Binding this site on an aegerolysin from Collimonas posed a problem of mixed chemistry. Its loops and a short stretch of helix presented leucine and proline side chains among arginines, acidic residues and backbone polar groups, so a partner had to cover nonpolar surface while paying for the water it displaced from polar atoms.

Target sequence: MNTTVAASELSADEIQVAYERLQVQGTVSNFTQHPMIIKSSNLSWGKWMQSPVDVPSFSNSRFASQGRDSSPSGTEGTATWQIGNAVITINFGCPLRGSNSQSISCSPAGAFKVSCEGTGGDVNACSFQIKS

Starting design, a three-helix minibinder of 92 residues: DEEIEELLWKVEKISDILVELHEIIKAIIESSGGKLSKEDKEIIRSIYKILEILYSILEPLLKRLAELTGSSKFTMLTRILKVFGRRAKRNQ

Modelled complex:
Amino acid sequence: MNTTVAASELSADEIQVAYERLQVQGTVSNFTQHPMIIKSSNLSWGKWMQSPVDVPSFSNSRFASQGRDSSPSGTEGTATWQIGNAVITINFGCPLRGSNSQSISCSPAGAFKVSCEGTGGDVNACSFQIKS
Amino acid sequence: DEEIEELLWKVEKISDILVELHEIIKAIIESSGGKLSKEDKEIIRSIYKILEILYSILEPLLKRLAELTGSSKFTMLTRILKVFGRRAKRNQ
């Protein structure tokens, strides 16, 4: 291995591979007066590009995950926030096996209104909404 | 489809091996403090030879999955795999 060459140069193909991966690009939109405080996040597959963070009142934040380095693999995970006296849980995925997925729930049910959507293909552009 | 599931299982298992081998390379580099001995360099080169073989085994599996499923995921992964194989050969 030549550390100088490996550290200093990427071919056009290698640059394109850095952008072309199975990945989730997520947006969490807080339409409430309550801040969403991150409690946990975990990936069953892949690695974080941007970990989930707090979502201030009337704001949004982003997260992103991708398949493991140098492998043909996907990404799947979960995150939870505390909002008021409730907990918001999301699940998301752009897996090797099966279709892209996203879900959101609130416990206790009905404390906040929740919805989500996403896209198929090699990038799951998913969006989650939390409302009063 | 049983064939799709068998192919996916093989791809997943080989991918786990690929990740572990890259973690071994990383560990050798980290434990050396970036100052690789001649022995460490030979071990790393040998690991890249194994990686190249694994990428060559994966390529037809991903191509078959692309054919069977029509999914752009496998077509894209096949293209990426060729890049990984060339990098592994370059590091030998």
């Amino acid at each position: 291995m030549n550390t100088t060459v490996a550290a200093s140069e990427l071919s056009a193909d290698e640059i394109q591979v850095a952008y072309e991966r199975l990945q989730v690009q997520g947006t969490v939109s807080n339409f409430t007066q309550h801040p969403m405080i991150i409690k946990s996040s975990n990936l069953s597959w892949g690695k974080w590009m941007q970990s989930p963070v707090d979502v201030p009142s009337f704001s949004n934040s982003r997260f992103a995950s991708q398949g493991r380095d140098s492998s043909p693999s996907g990404t799947e995970g979960t995150a939870t926030w505390q909002i008021g006296n409730a907990v918001i849980t999301i699940n998301f995925g752009c897996p090797l096996r099966g279709s892209n997925s996203q879900s959101i729930s609130c416990s206790p049910a009905g404390a906040f209104k929740v919805s989500c959507e996403g896209t198929g293909g090699d990038v799951n552009a998913c969006s989650f909404q939390i409302k009063s | 489809d049983e064939e799709i599931e068998e192919l996916l299982w093989k791809v997943e298992k080989i991918s786990d091996i690929l990740v572990e081998l890259h973690e071994i390379i990383k560990a050798i580099i980290e434990s050396s403090g970036g100052k690789l001995s001649k022995e460490d360099k030979e071990i790393i080169r040998s690991i890249y030879k194994i990686l190249e073989i694994l990428y060559s085994i994966l390529e037809p599996l991903l191509k078959r999955l692309a054919e069977l499923t029509g999914s752009s995921k496998f077509t894209m992964l096949t293209r990426i795999l060729k890049v990984f194989g060339r990098r592994a050969k370059r590091n030998q």

Nothing here was measured: the structures and all effects on binding were a structure prediction model's estimates, presumably sensible ones. Each trial made substitutions in the binder and was compared with the parent sequence, meaning the best design up to that point.

Trial 1 made the substitution E12Q in helix 1, where the glutamate had formed a salt bridge with target R97. Predicted binding was reduced. The variant could not be placed reliably on the target. Glutamine keeps glutamate's length but lacks its charge, so losing the ion pair was the likely cause.

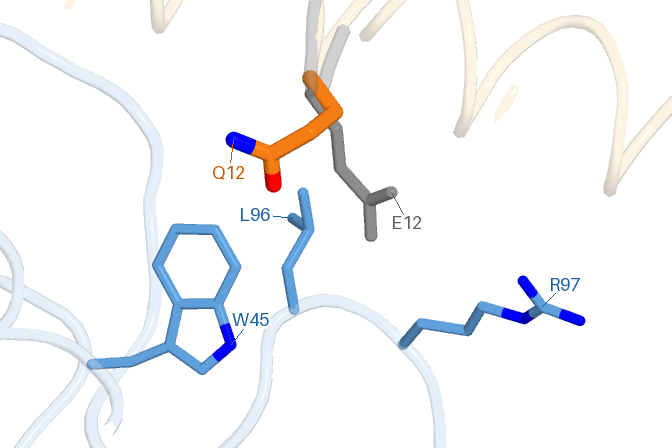
E12Q, with the old side chain in gray, the new one in orange, and target W45, L96 and R97 in blue. These views use one predicted model apiece and draw its polar contacts as dashes; the text follows the consensus of the predictions, so the two can differ.

In trial 2, R87S replaced a helix 3 arginine that had hydrogen-bonded to target S70. Predicted binding was essentially unchanged, and the parent sequence was retained. The serine lay against target E14 and hydrogen-bonded to it, so one polar contact may have compensated for another.

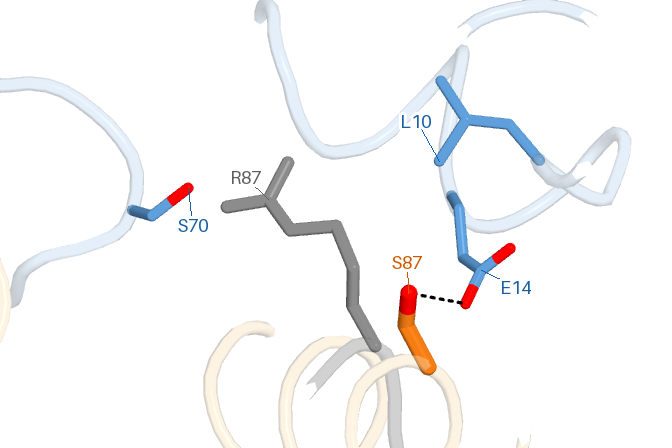
R87S beside target L10, E14 and S70.

Trial 3 combined E12D and R87H, altering the residues that had engaged target R97 and S70, respectively. The pair underperformed in silico and gave no dependable binding geometry. Aspartate keeps the charge but may have been too short to reach R97, although the histidine could also have contributed.

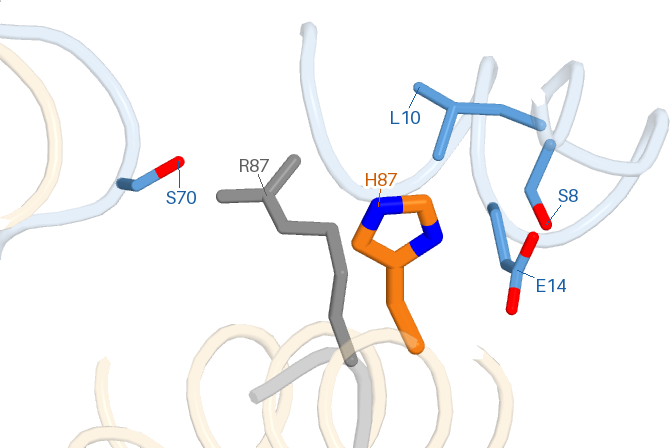
R87H with target S8, L10, E14 and S70.

Trial 4 introduced L36F in a binder loop, where the leucine had made no lasting contact with the target. The variant came out about level in the prediction and was not kept. The ring only grazed target T3, probably burying too little surface to matter.

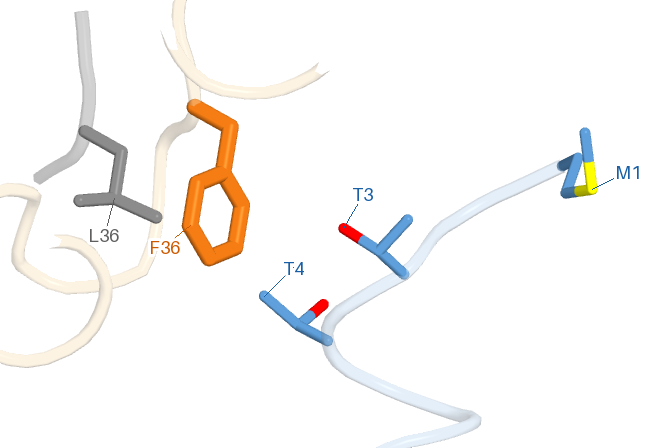
L36F near target M1, T3 and T4.

In trial 5, I80M changed a helix 3 residue that had rested against target V17 and E20. Predicted binding was greatly improved, and the variant became the parent sequence. Methionine reached target S71 and P72 instead, while binder V11 gained contact with P72 and binder S72 hydrogen-bonded to target D122. The flexible, unbranched side chain probably let the helices settle more closely around the proline-bearing loop.

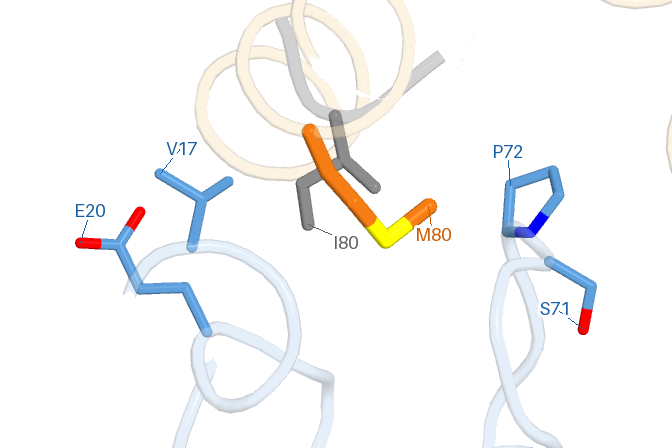
I80M among target V17, E20, S71 and P72.

Trial 6 paired E12L, at the salt bridge to target R97, with R87E, at an arginine that by then only brushed target S70. It came out far behind in the prediction. Leucine contacted target L96, and the new glutamate found no regular partner. Binder S72, L81 and V83 also lost their respective contacts with target D122, P72 and V17. A nonpolar contact apparently could not replace the ion pair, though the charge reversal may have shared the blame.

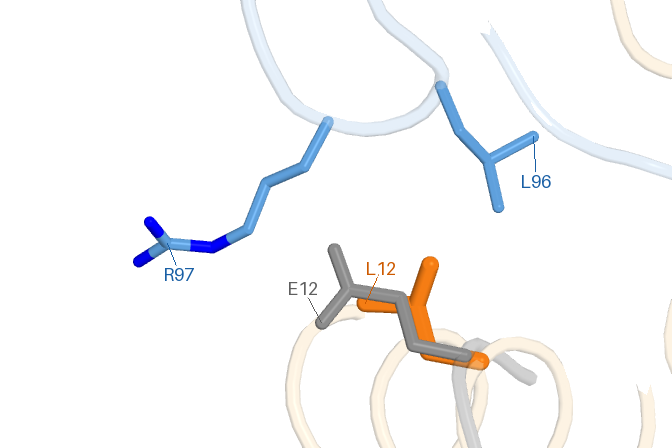
E12L next to target L96 and R97.

Trial 7 made F84H in helix 3, where the phenyl ring had lain against target A18 and S70. The variant outperformed the parent sequence in silico and replaced it. Histidine touched the same residues, so the contacts alone did not explain the gain. A smaller ring capable of hydrogen bonding may have suited this partly polar spot.

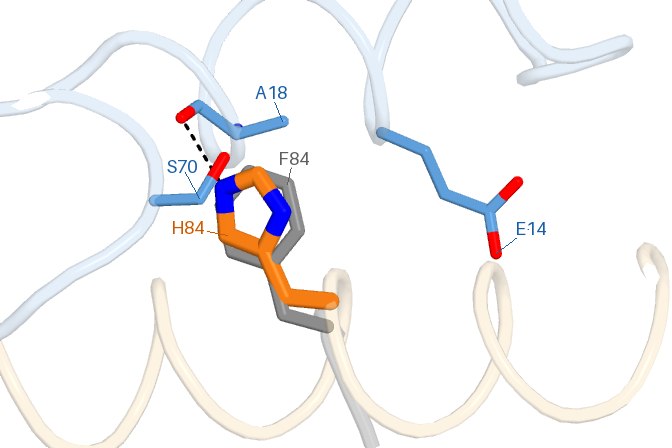
F84H with target E14, A18 and S70.

In trial 8, V11P replaced a helix 1 valine touching target P72, and R86E replaced a helix 3 arginine paired with target E14. Predicted binding was sharply reduced, and the model settled on no trustworthy arrangement. Proline can disrupt a helix, and glutamate would be expected to repel E14, so either could have been responsible.

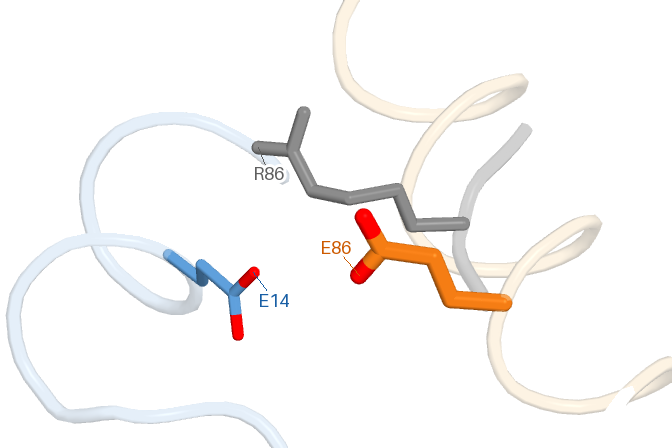
R86E and target E14, with the variant superimposed on the earlier design's pose.

Trial 9 tested L58R in helix 2, at a leucine that had helped cover target P72. This variant fell far behind in the prediction, with its placement left uncertain. A charged group was probably costly to bury in the nonpolar surroundings of the proline ring.

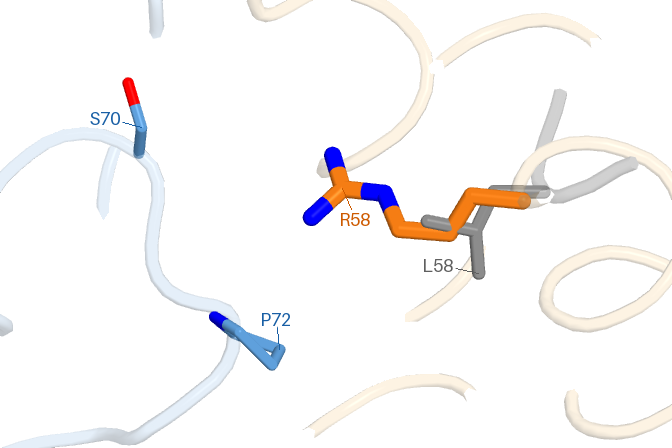
L58R beside target S70 and P72.

Trial 10 introduced I25F at a helix 1 position with no persistent target contact. Predicted binding was reduced. The phenylalanine met target M1, as did binder H22 and Y48, and binder R87 hydrogen-bonded to the M1 backbone. These additions did not explain the decline, although contacts with a potentially mobile chain end may be worth little.

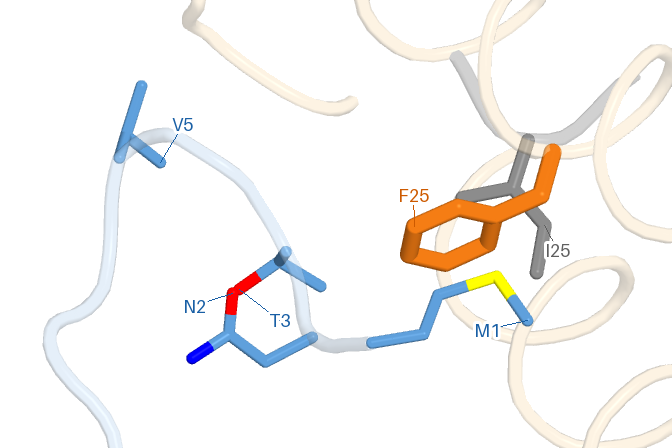
I25F near target M1, N2, T3 and V5.

Trial 11 made I44L and Y48F in helix 2. The isoleucine had touched target V5, whereas the tyrosine had no consistent partner on the target. The variant underperformed badly in silico. Neither new residue held a target contact, the binder shifted position, and its R90 lost a salt bridge to target E14. Altered packing within the bundle may have displaced the binding face.

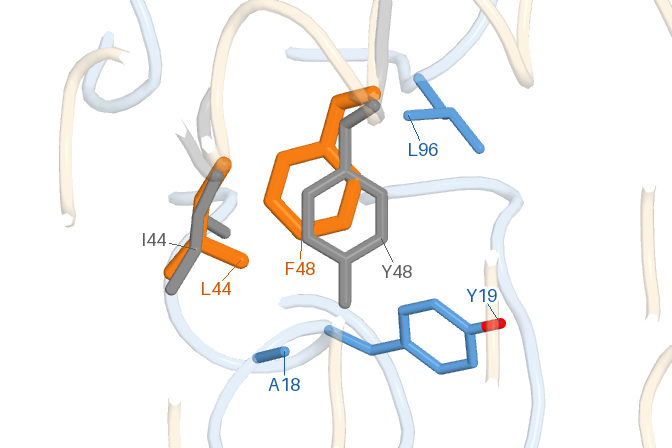
I44L and Y48F with target A18, Y19 and L96, the old binder superimposed on the new pose.

In trial 12, E5W replaced another helix 1 glutamate paired with target R97. Predicted binding was much reduced. Tryptophan lay against the arginine, and binder H22 gained contact with target S70. Aromatic rings can interact favorably with arginine, but a negative charge appeared more valuable here.

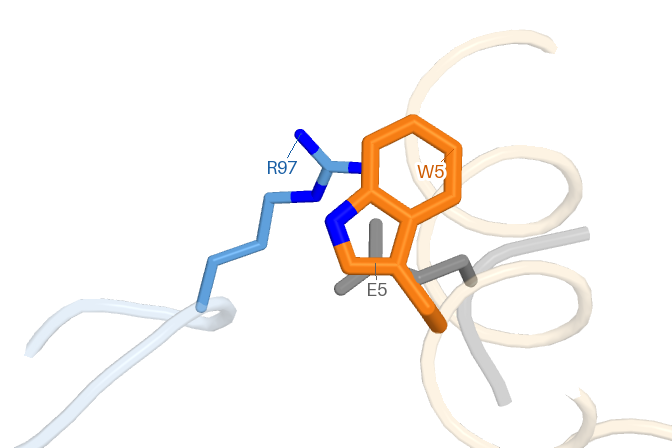
E5W alongside target R97.

Trial 13 combined E12Q with L18A, at helix 1 residues that had bridged to target R97 and touched target S71, respectively. The pair came out far behind in the prediction. Glutamine turned to target W45, and alanine kept no contact. Binder H84 gained a hydrogen bond to target S70, but binder V83 and R90 both parted from target E14. Losing a charge and a nonpolar contact together probably loosened the interface.

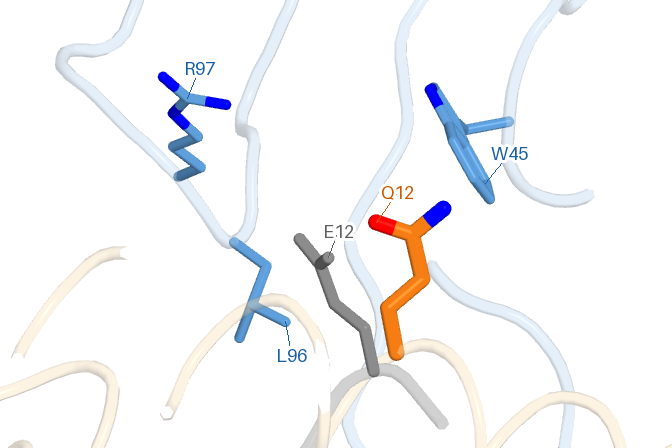
E12Q with target W45, L96 and R97.

Trial 14 made K73H in helix 3. The lysine had run along target L22, G121 and D122, hydrogen-bonding to N100 and the backbone of P95 and G98. Predicted binding was greatly reduced, and no reliable complex emerged. Histidine probably lacked the reach, and the ammonium group's several donor hydrogens, needed to satisfy this loop.

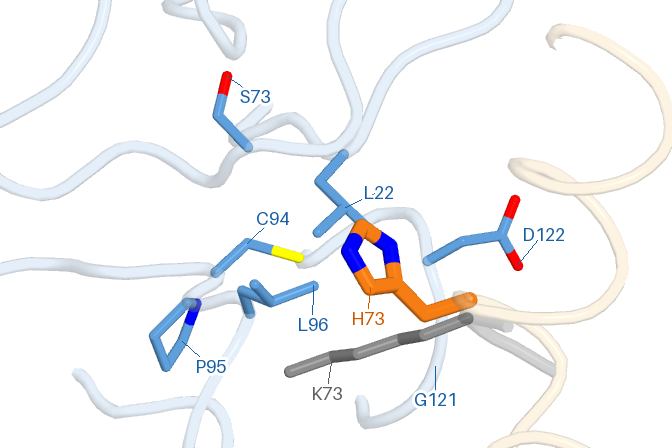
K73H superimposed on the earlier design's pose, with target residues including L22, P95, G121 and D122.

In trial 15, F74R replaced the neighboring phenylalanine, which had leaned on target L96. The variant underperformed by a wide margin in silico and could not be positioned with confidence. Charged arginine was presumably a poor cover for the leucine's hydrocarbon side chain.

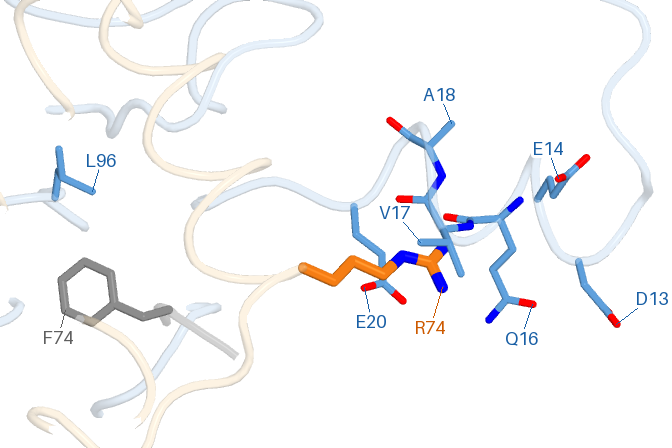
F74R overlaid on the earlier design's pose, with target residues including E14, V17, E20 and L96.

Trial 16 combined W9T in helix 1 with L81V in helix 3. The tryptophan had skimmed target R97, and the leucine had contacted target P72. Predicted binding was improved, and both substitutions were carried forward. The new residues made much the same contacts, leaving the gain unexplained. Smaller side chains may have eased crowding, but neither was tested alone.

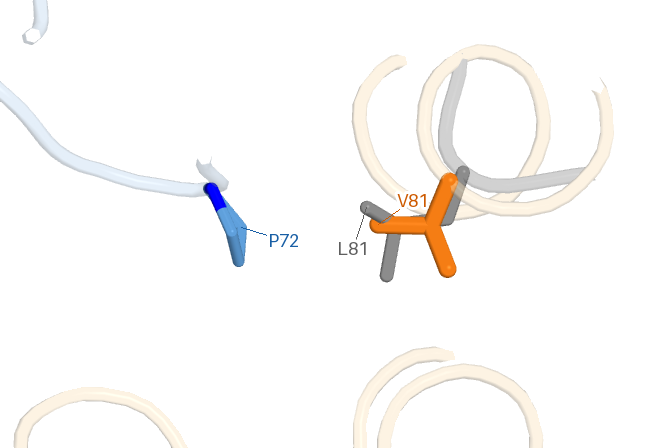
L81V beside target P72.

Trial 17 made F74K and R87I, at residues that had rested on target L96 and L10, respectively. The variant came out far behind in the prediction, without a well-defined binding mode. As with F74R, placing a charge against L96 was a plausible cause, though this trial did not separate the substitutions.

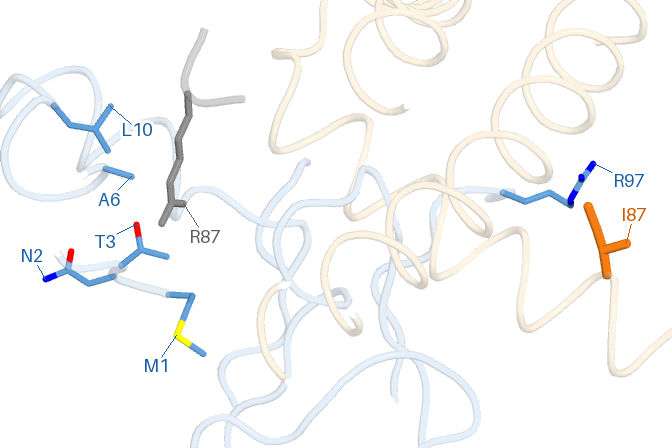
R87I overlaid on the earlier design's pose, with target residues including M1, A6, L10 and R97.

In trial 18, D16S replaced a helix 1 aspartate paired with target R68, and L77M replaced a helix 3 leucine touching target L22 and P72. Predicted binding was reduced. Serine held no target contact, while methionine kept the leucine's partners and added target L96. The lost salt bridge probably outweighed any extra packing, although the methionine itself may have fitted less well.

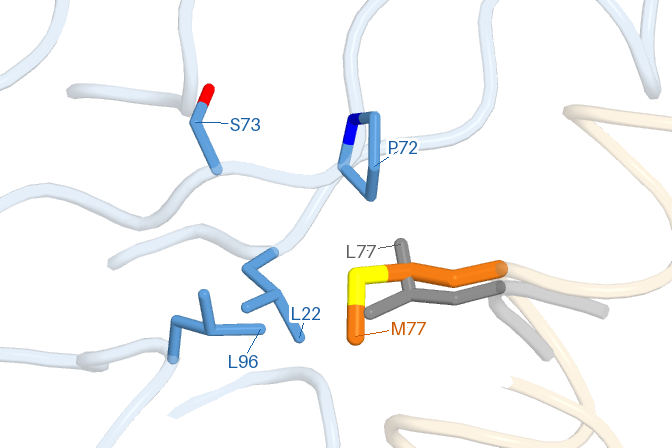
L77M among target L22, P72, S73 and L96.

Trial 19 joined E5D, at a salt bridge to target R97, with R87I, at the arginine lying against target L10. The variant came out ahead in the prediction, and both substitutions were kept. Aspartate preserved the bridge and isoleucine the L10 contact, while binder M80 lost touch with target P72. A nonpolar partner may have suited L10, or the shorter acid may have held R97 more favorably.

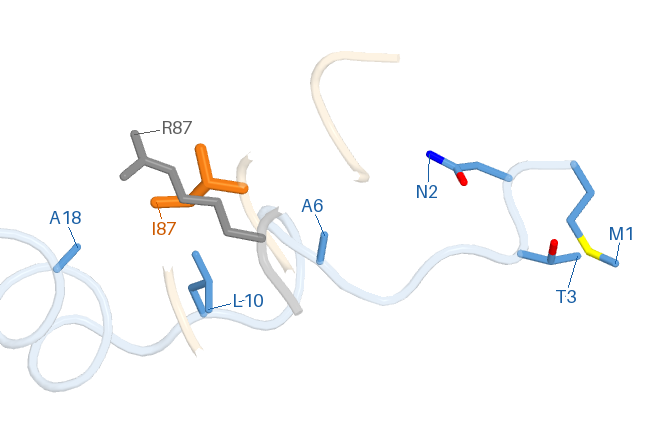
R87I with target residues including A6, L10 and A18.

The best design overall carried E5D, W9T, I80M, L81V, F84H and R87I. It far outperformed the starting design in silico, and its interface was modelled with confidence.

Final sequence: DEEIDELLTKVEKISDILVELHEIIKAIIESSGGKLSKEDKEIIRSIYKILEILYSILEPLLKRLAELTGSSKFTMLTRMVKVHGRIAKRNQ

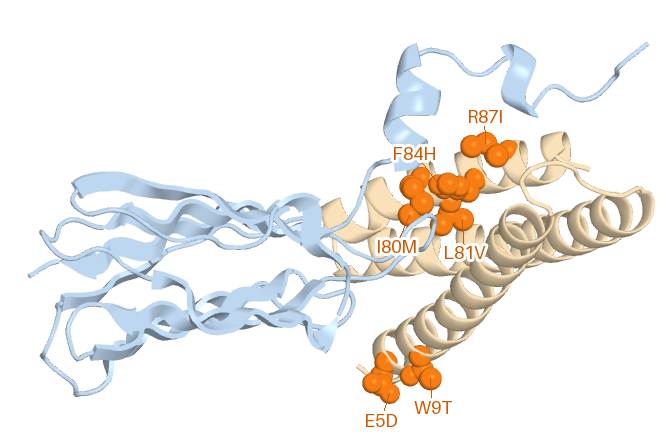
The final complex, with the target in pale blue, the binder in pale orange, and side chains that differ from the start as orange spheres.

Taken together, the predictions favored a nonpolar center around target P72 and L96, supplied by binder L8, V11, L58, L62, F74, L77 and V81. Beside it, they preferred flexible methionine to isoleucine at binder position 80, and histidine to phenylalanine at 84, where the ring hydrogen-bonded to the backbone of target A18 in the final model. Position 87 was more permissive, accepting serine alone and isoleucine alongside E5D.

Around this center, the favored designs matched the target's polar groups. They kept lysine at binder position 73 for the target loop from P95 to N100, an acid at 5 and glutamate at 12 for target R97, aspartate at 16 for target R68, and arginines at 79 and 86 for target E20 and E14. Support for positions 16 and 86 came only from paired substitutions, and 79 was never varied. The predictions argued against removing the acids facing R97, exchanging the lysine for histidine, putting positive charge at 58 or 74, adding bulk at 25 and, less certainly, placing proline within helix 1.